# Side-chain replacements in a minibinder against GrlR

Target, the negative regulator GrlR from Enterobacteriaceae: MFDGIYNITFISNQNSFGEGILIKSNNSIAGGDIASVYQGSYSTDEVVLRVRRYNTDIPSVLGLEHDYELVIKIDDAITYDSDEINLSAYVKDNKNLTLDIYVKFIESLSVTS

Starting binder, 67 residues: SEEEIEKYKEKFEKNLEIFLEFLEEQGIVEQHPNPEKFKEEVRKAWEKMAEEQLKFLEEIEKKREKN

Structure prediction before any mutation:
């Protein structure tokens, strides 16, 4: 996964949907949307994102009122040739809550080049 | 409607400041040789996302108001 700024679209198995921004810098992954921030580390197996809600006026896409962890499965066979990458995720403590995540590259971290 | 749009813009601005502080706490901003340019690119991406979400909400409200 290239270092850069990504747009993410996530759709839950409860048919709710959201959009956010995700940033990868070296092995650090950080992101946020209108309701929550996310933080984790990139790995080739899976990414565990800790989701922290900071805006109680906006319902989370999963309807959870507490902080939680998302487990996102990373497949080595994922191609980066397309404009958009589809990933599957689930809540660590509740496998019945799943997300389909669509990741679209926006911008490289240009200062590193 | 205009009041609702302005309220969403204010929320996106506040949330962006929270997000930028979060990035600084994680040390991501410091990994950039030009932190101000990095923050500017993040702001641009954030604002694009905000505009698309507002547009989507307006589309949903129009659909509900189908006479």
């Amino acid at each position: 996964m290239f270092d850069g700024i990504y747009n993410i679209t996530f759709i839950s198995n409860q048919n709710s949907f959201g959009e956010g921004i995700l940033i990868k810098s070296n092995n650090s992954i950080a992101g946020g949307d209108i309701a929550s921030v996310y933080q984790g580390s990139y790995s080739t197996d899976e990414v565990v994102l800790r989701v922290r809600r900071y805006n109680t006026d906006i319902p989370s896409v999963l309807g959870l009122e507490h902080d939680y962890e998302l487990v996102i499965k990373i497949d080595d066979a994922i191609t980066y040739d397309s404009d958009e990458i589809n990933l599957s995720a689930y809540v660590k403590d509740n496998k019945n809550l799943t997300l389909d995540i669509y990741v679209k590259f926006i911008e490289s971290l240009s200062v590193t080049s | 409607s205009e009041e609702e749009i302005e309220k969403y813009k204010e929320k996106f601005e506040k949330n962006l400041e929270i997000f930028l502080e979060f990035l600084e706490e994680q040390g991501i901003v410091e990994q950039h040789p030009n932190p101000e340019k990095f923050k500017e690119e993040v702001r641009k991406a954030w604002e694009k996302m905000a505009e698309e979400q507002l547009k989507f909400l307006e589309e949903i409200e129009k659909k509900r108001e189908k006479n």

The site lay mostly on the target's strands, where Ile21, Ile23 and Val37 offered hydrophobic surface around Gly31 and Gly32. Target loops added Ile34, Tyr54 and Leu109. The binder covered this area with two helices joined by a loop. All structures and binding changes here were computed, not measured.

## Design 1: Q31L/F38I/W46N

Our model estimated that Q31L/F38I/W46N diminished binding. Originally, binder Gln31 hydrogen-bonded to target Ser25 and Asn26, binder Phe38 rested on target Ile23 and Leu109, and binder Trp46 covered target Gly32 and Asp33. Losing an amide and two aromatic side chains plausibly hurt, but the variant could not be placed reliably, so its contacts were unknown. The starting design stayed.

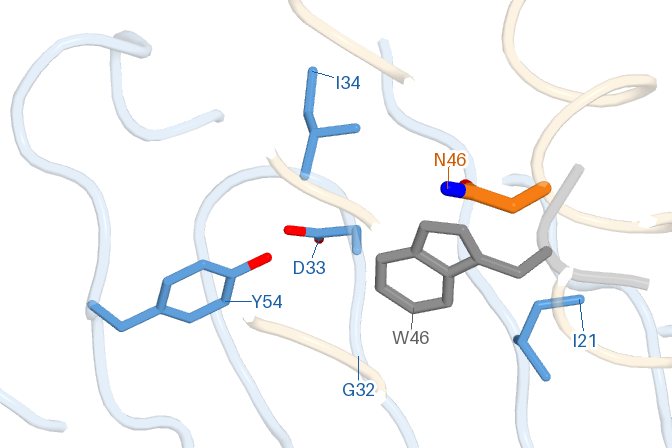
W46N, with the old side chain in gray, the new one in orange, and target residues including Gly32 and Asp33 in blue. Here and below, any dashes link polar atoms that lie close in one sampled model; only those that persist from model to model count as bonds in the text.

## Design 2: N15G/A45Y

The binder with N15G/A45Y was a stronger predicted hit than the start, and both replacements were kept. In helix 2, Ala45 had touched target Ile21, whereas Tyr45 reached target Ile5 and Ile106 and hydrogen-bonded to Glu107. In helix 1, Gly15 gave up a hydrogen bond to the target's Ile34 backbone, while binder Tyr8 and Lys11 gained packing on that residue. Either helix could have supplied the benefit.

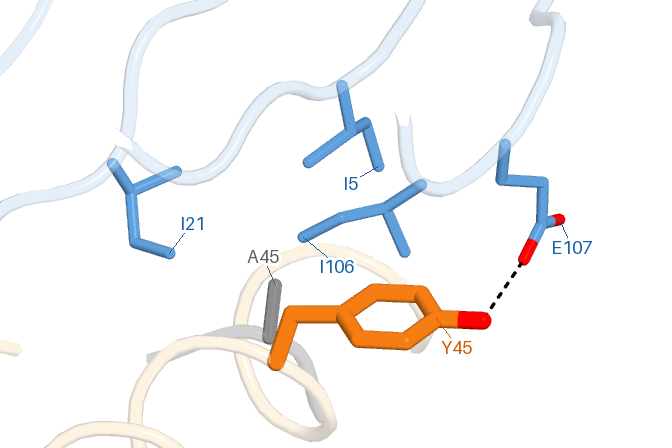
A45Y beside target Ile5, Ile21, Ile106 and Glu107.

## Design 3: Y8R/G15D/F22A

Placed in the best design so far, Y8R/G15D/F22A left predicted binding about where it was and was not adopted. Along helix 1, Arg8 lost the tyrosine's hold on target Ile34 and Ile58, while Asp15 settled against target Tyr54. Binder Ala22 lost target Tyr38 and Arg52 but kept Val37 and Gln39, with a backbone hydrogen bond to the latter. New polar contacts may have offset the lost packing.

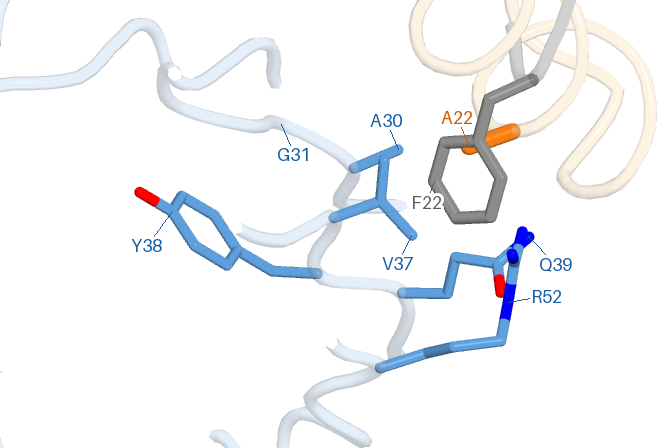
F22A with target Val37, Tyr38, Gln39 and Arg52.

## Design 4: F12Y/H32F/E52R

By our model's estimate, F12Y/H32F/E52R boosted binding, and all three were carried forward. Binder Glu52 had sat near the like-charged target Glu19, and arginine turned that pairing into a salt bridge. In the binder loop, Phe32 kept target Leu109 and added Ser25, while binder Tyr12 stayed on target Ile34. The charge reversal was an appealing explanation, though it was never tested alone.

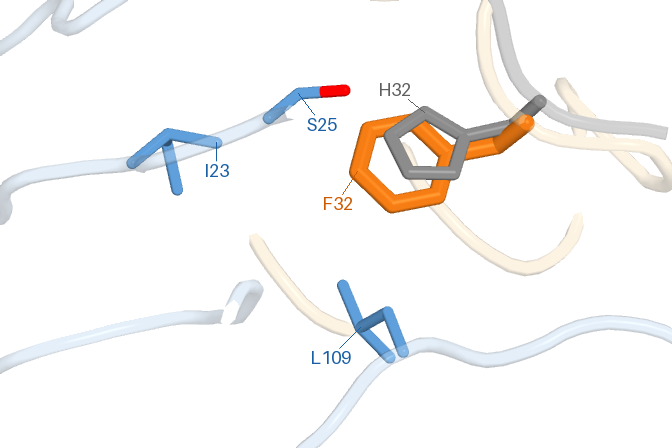
H32F near target Ile23, Ser25 and Leu109.

## Design 5: P33S

With P33S, the binder was predicted to be a stronger hit, and it became the best design so far. Loop residue Pro33 had leaned on target Val111. Serine instead met target Ser110 and hydrogen-bonded to its backbone, and binder Gln31 gained backbone hydrogen bonds with target Thr112. Unlike proline, serine has a backbone NH to donate, which probably helped the loop pair with the target's C-terminal stretch.

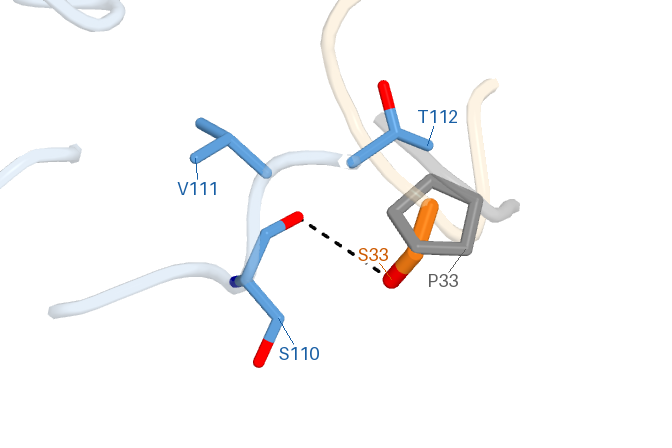
P33S alongside target Ser110, Val111 and Thr112.

## Design 6: F19L

Introducing F19L left modelled binding essentially unchanged, and phenylalanine was retained. From helix 1, Phe19 had covered target Ile21, Gly31 and Gly32, whereas leucine reached only Gly31. Glycines leave room for a bulky partner to approach the backbone, and a smaller hydrophobic side chain apparently filled enough of that space.

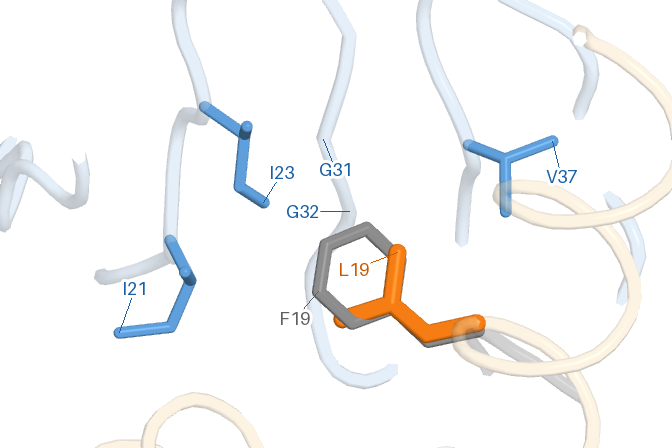
F19L over target Ile21, Gly31 and Gly32.

## Design 7: Q31Y/Y45I

Our model estimated that Q31Y/Y45I weakened binding, so the pair was dropped. Binder Tyr31 contacted target Ser25 and Asn26 but lacked the bonds to Thr112, and binder Ser33 lost its backbone pairing with target Ser110. Binder Ile45 lay among target Ile5, Ile21 and Ile106 without reaching Glu107. The loosened loop, the missing tyrosine at 45, or both could have been responsible.

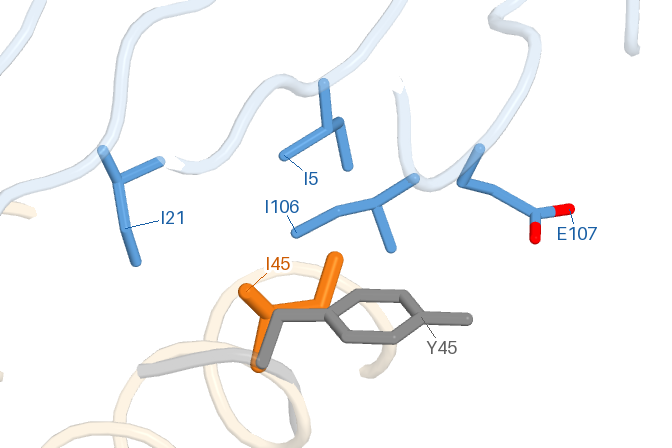
Y45I with target Ile5, Ile21, Ile106 and Glu107.

## Design 8: F22R

The binder with F22R was a far weaker predicted hit than the best design so far and was discarded. Binder Phe22 had lain across target Val37, Tyr38 and Gln39. Arginine kept only the valine contact and brought its positive charge close to the target's own Arg52. Repulsion on top of lost packing likely explained the large drop.

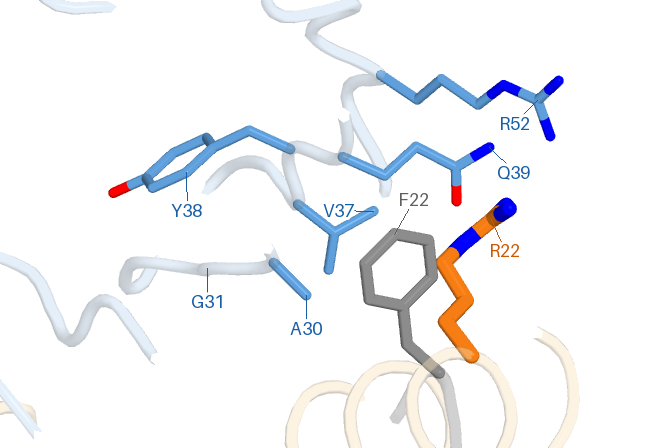
F22R near target Val37, Tyr38, Gln39 and Arg52.

## Design 9: F32Q/F38Y

In the best design so far, F32Q/F38Y shifted computed binding sharply for the worse, and neither was kept. Binder Phe32 had nestled among target Ile23, Ser25, Leu109 and Val111, but glutamine only grazed the surface. Binder Tyr38 preserved the contacts with target Ile23 and Leu109. Both replacements added polarity at a largely hydrophobic patch, so either may have contributed.

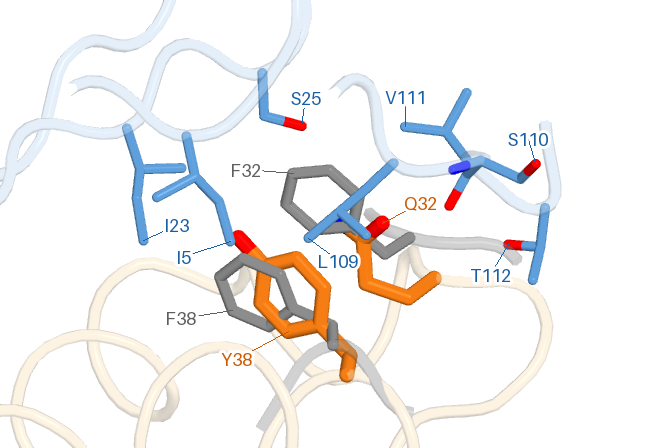
F32Q/F38Y with target Ile23, Ser25, Leu109 and Val111.

## Design 10: S33G

According to our model, S33G diminished binding, so serine stayed. Glycine preserved the backbone-to-backbone bond with target Ser110 but lost the additional hydrogen bond and the packing there. This suggested that serine offered more than a free NH, although glycine may also have made the loop too flexible.

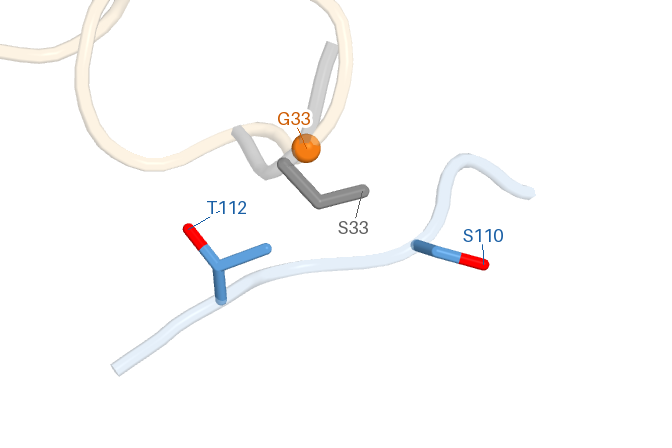
S33G beside target Ser110 and Thr112.

## Design 11: Y12N/F22L

The Y12N/F22L binder came out as a much weaker predicted hit and was set aside. The short, polar Asn12 hardly reached target Ile34, which also lost binder Tyr8 and Lys11 as partners. Binder Leu22 kept target Val37 and Gln39 but exchanged Tyr38 for Ala30. Helix 1 seemed to lose its grip around the target's Ile34 loop, through either replacement or both.

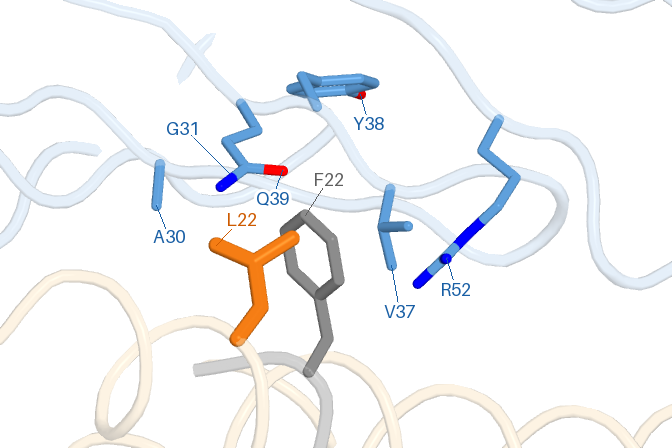
F22L with target Ala30, Val37, Tyr38 and Gln39.

## Design 12: F19Y/F22I

Adding F19Y/F22I caused a large unfavorable shift in predicted binding, and the pair was rejected. Binder Tyr19 gained a hydrogen bond to the target's Ala30 backbone but left Gly32, and binder Ile22 no longer touched target Tyr38. Binder Tyr8, Lys11 and Tyr12 all came away from target Ile34. The new bond apparently could not compensate for a differently seated helix.

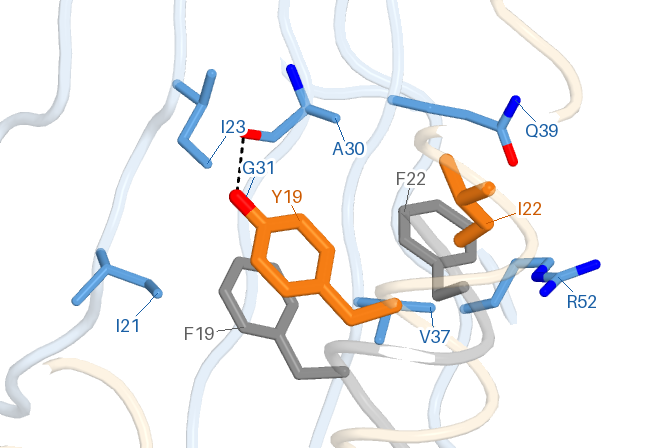
F19Y/F22I near target Ile21, Ala30, Val37 and Gln39.

## Design 13: Y12R/F19I/I28V

Our model estimated that Y12R/F19I/I28V greatly reduced binding, so none was retained. Binder Arg12 only brushed target Ile34, where tyrosine had packed. Binder Ile19 kept target Gly32 but traded Ile21 and Gly31 for Tyr54. In the binder loop, Val28 met target Ile23 in place of Ala30. Removing two rings from helix 1 was a plausible cause, but the three effects could not be separated.

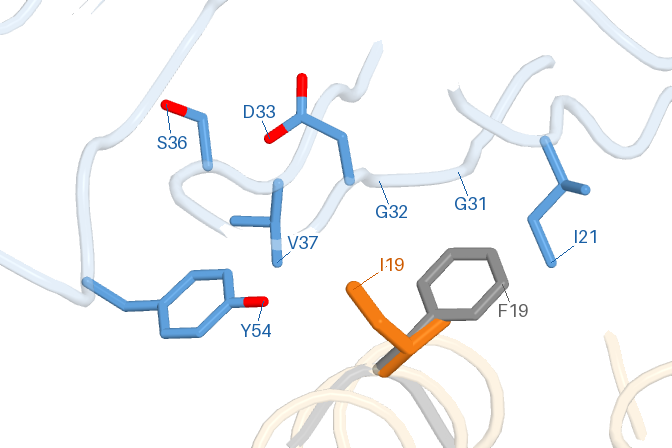
F19I with target Ile21, Gly31, Gly32 and Tyr54.

## Design 14: F22M/F38Y

The binder carrying F22M/F38Y was predicted to be a far weaker hit and went no further. Binder Met22 kept the phenylalanine's partners and added target Ala30, so its own contacts did not explain the result. However, binder Tyr38 lost target Ile23, and binder Tyr8, Lys11 and Tyr12 again lost target Ile34. Either a shifted helix 1 or the added hydroxyl at 38 may have been costly.

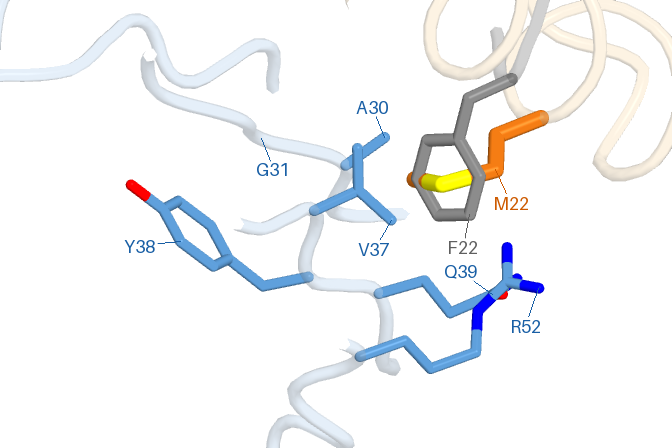
F22M beside target Ala30, Val37, Tyr38 and Gln39.

## Design 15: K11Y/F19L/W46F

K11Y/F19L/W46F, placed in the best design so far, left expected binding about level and was not taken forward. Binder Tyr11 kept the lysine's packing on target Ile34, Asn55, Asp57 and Ile58, with a hydrogen bond to Asp57 replacing the salt bridge. Binder Leu19 lost target Ile21, while binder Phe46 picked it up, keeping target Asp33 but leaving Gly32. Small gains and losses may have cancelled.

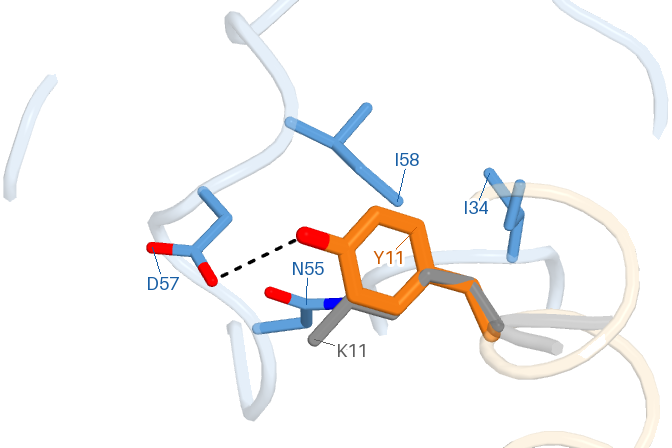
K11Y near target Ile34, Asn55, Asp57 and Ile58.

## Design 16: K11Y/E30A

Our model estimated that K11Y/E30A boosted binding, and both were kept. Binder Tyr11 again replaced the salt bridge to target Asp57 with a hydrogen bond, and its ring may have suited target Ile34 and Ile58. Binder loop position 30 scarcely touched target Thr112 before or after. The contacts did not settle the cause: E30A may have helped indirectly, or the other replacements in design 15 may have masked a benefit from tyrosine.

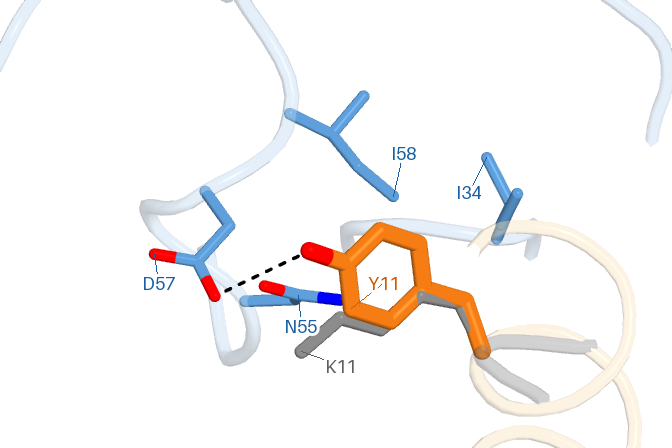
K11Y with target Ile34, Asn55, Asp57 and Ile58.

## The final design

Design 16 was the best overall, with far better predicted binding than the start. It carried K11Y/F12Y/N15G/E30A/H32F/P33S/A45Y/E52R.

Final sequence: SEEEIEKYKEYYEKGLEIFLEFLEEQGIVAQFSNPEKFKEEVRKYWEKMAERQLKFLEEIEKKREKN

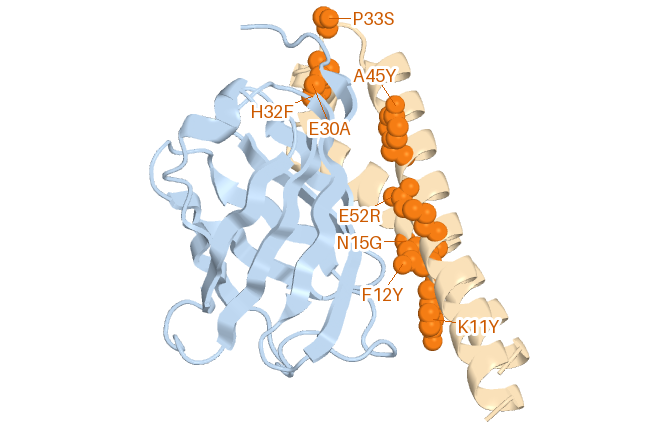
The final complex, with the target in pale blue, the binder in pale orange and the side chains that differ from the start as orange spheres.

## What GrlR wants from a binder

On helix 1, the predictions favored tyrosines at 8, 11 and 12 around target Ile34, phenylalanine or leucine at 19 over target Gly31, and phenylalanine at 22 across target Val37 to Gln39. In the loop, they favored phenylalanine at 32 against target Leu109, with glutamine at 31 and serine at 33 hydrogen-bonding to the target's tail. Only the serine's benefit was shown in isolation. On helix 2, the preferred set was phenylalanine at 38 on target Ile23, tyrosine at 45 by target Ile5 and Ile106, an aromatic at 46 on target Asp33, and arginine at 52 opposite target Glu19.

The predictions argued most directly against arginine at binder position 22 and proline or glycine at 33. Leucine, isoleucine and methionine at 22 each appeared in combinations predicted to bind far worse, although alanine was tolerated in an earlier one, so the ring was not indispensable. Combinations with asparagine or arginine at 12, glutamine at 32 or tyrosine at 38 were also disfavored, suggesting that the target's hydrophobic patches were best kept covered by nonpolar surface.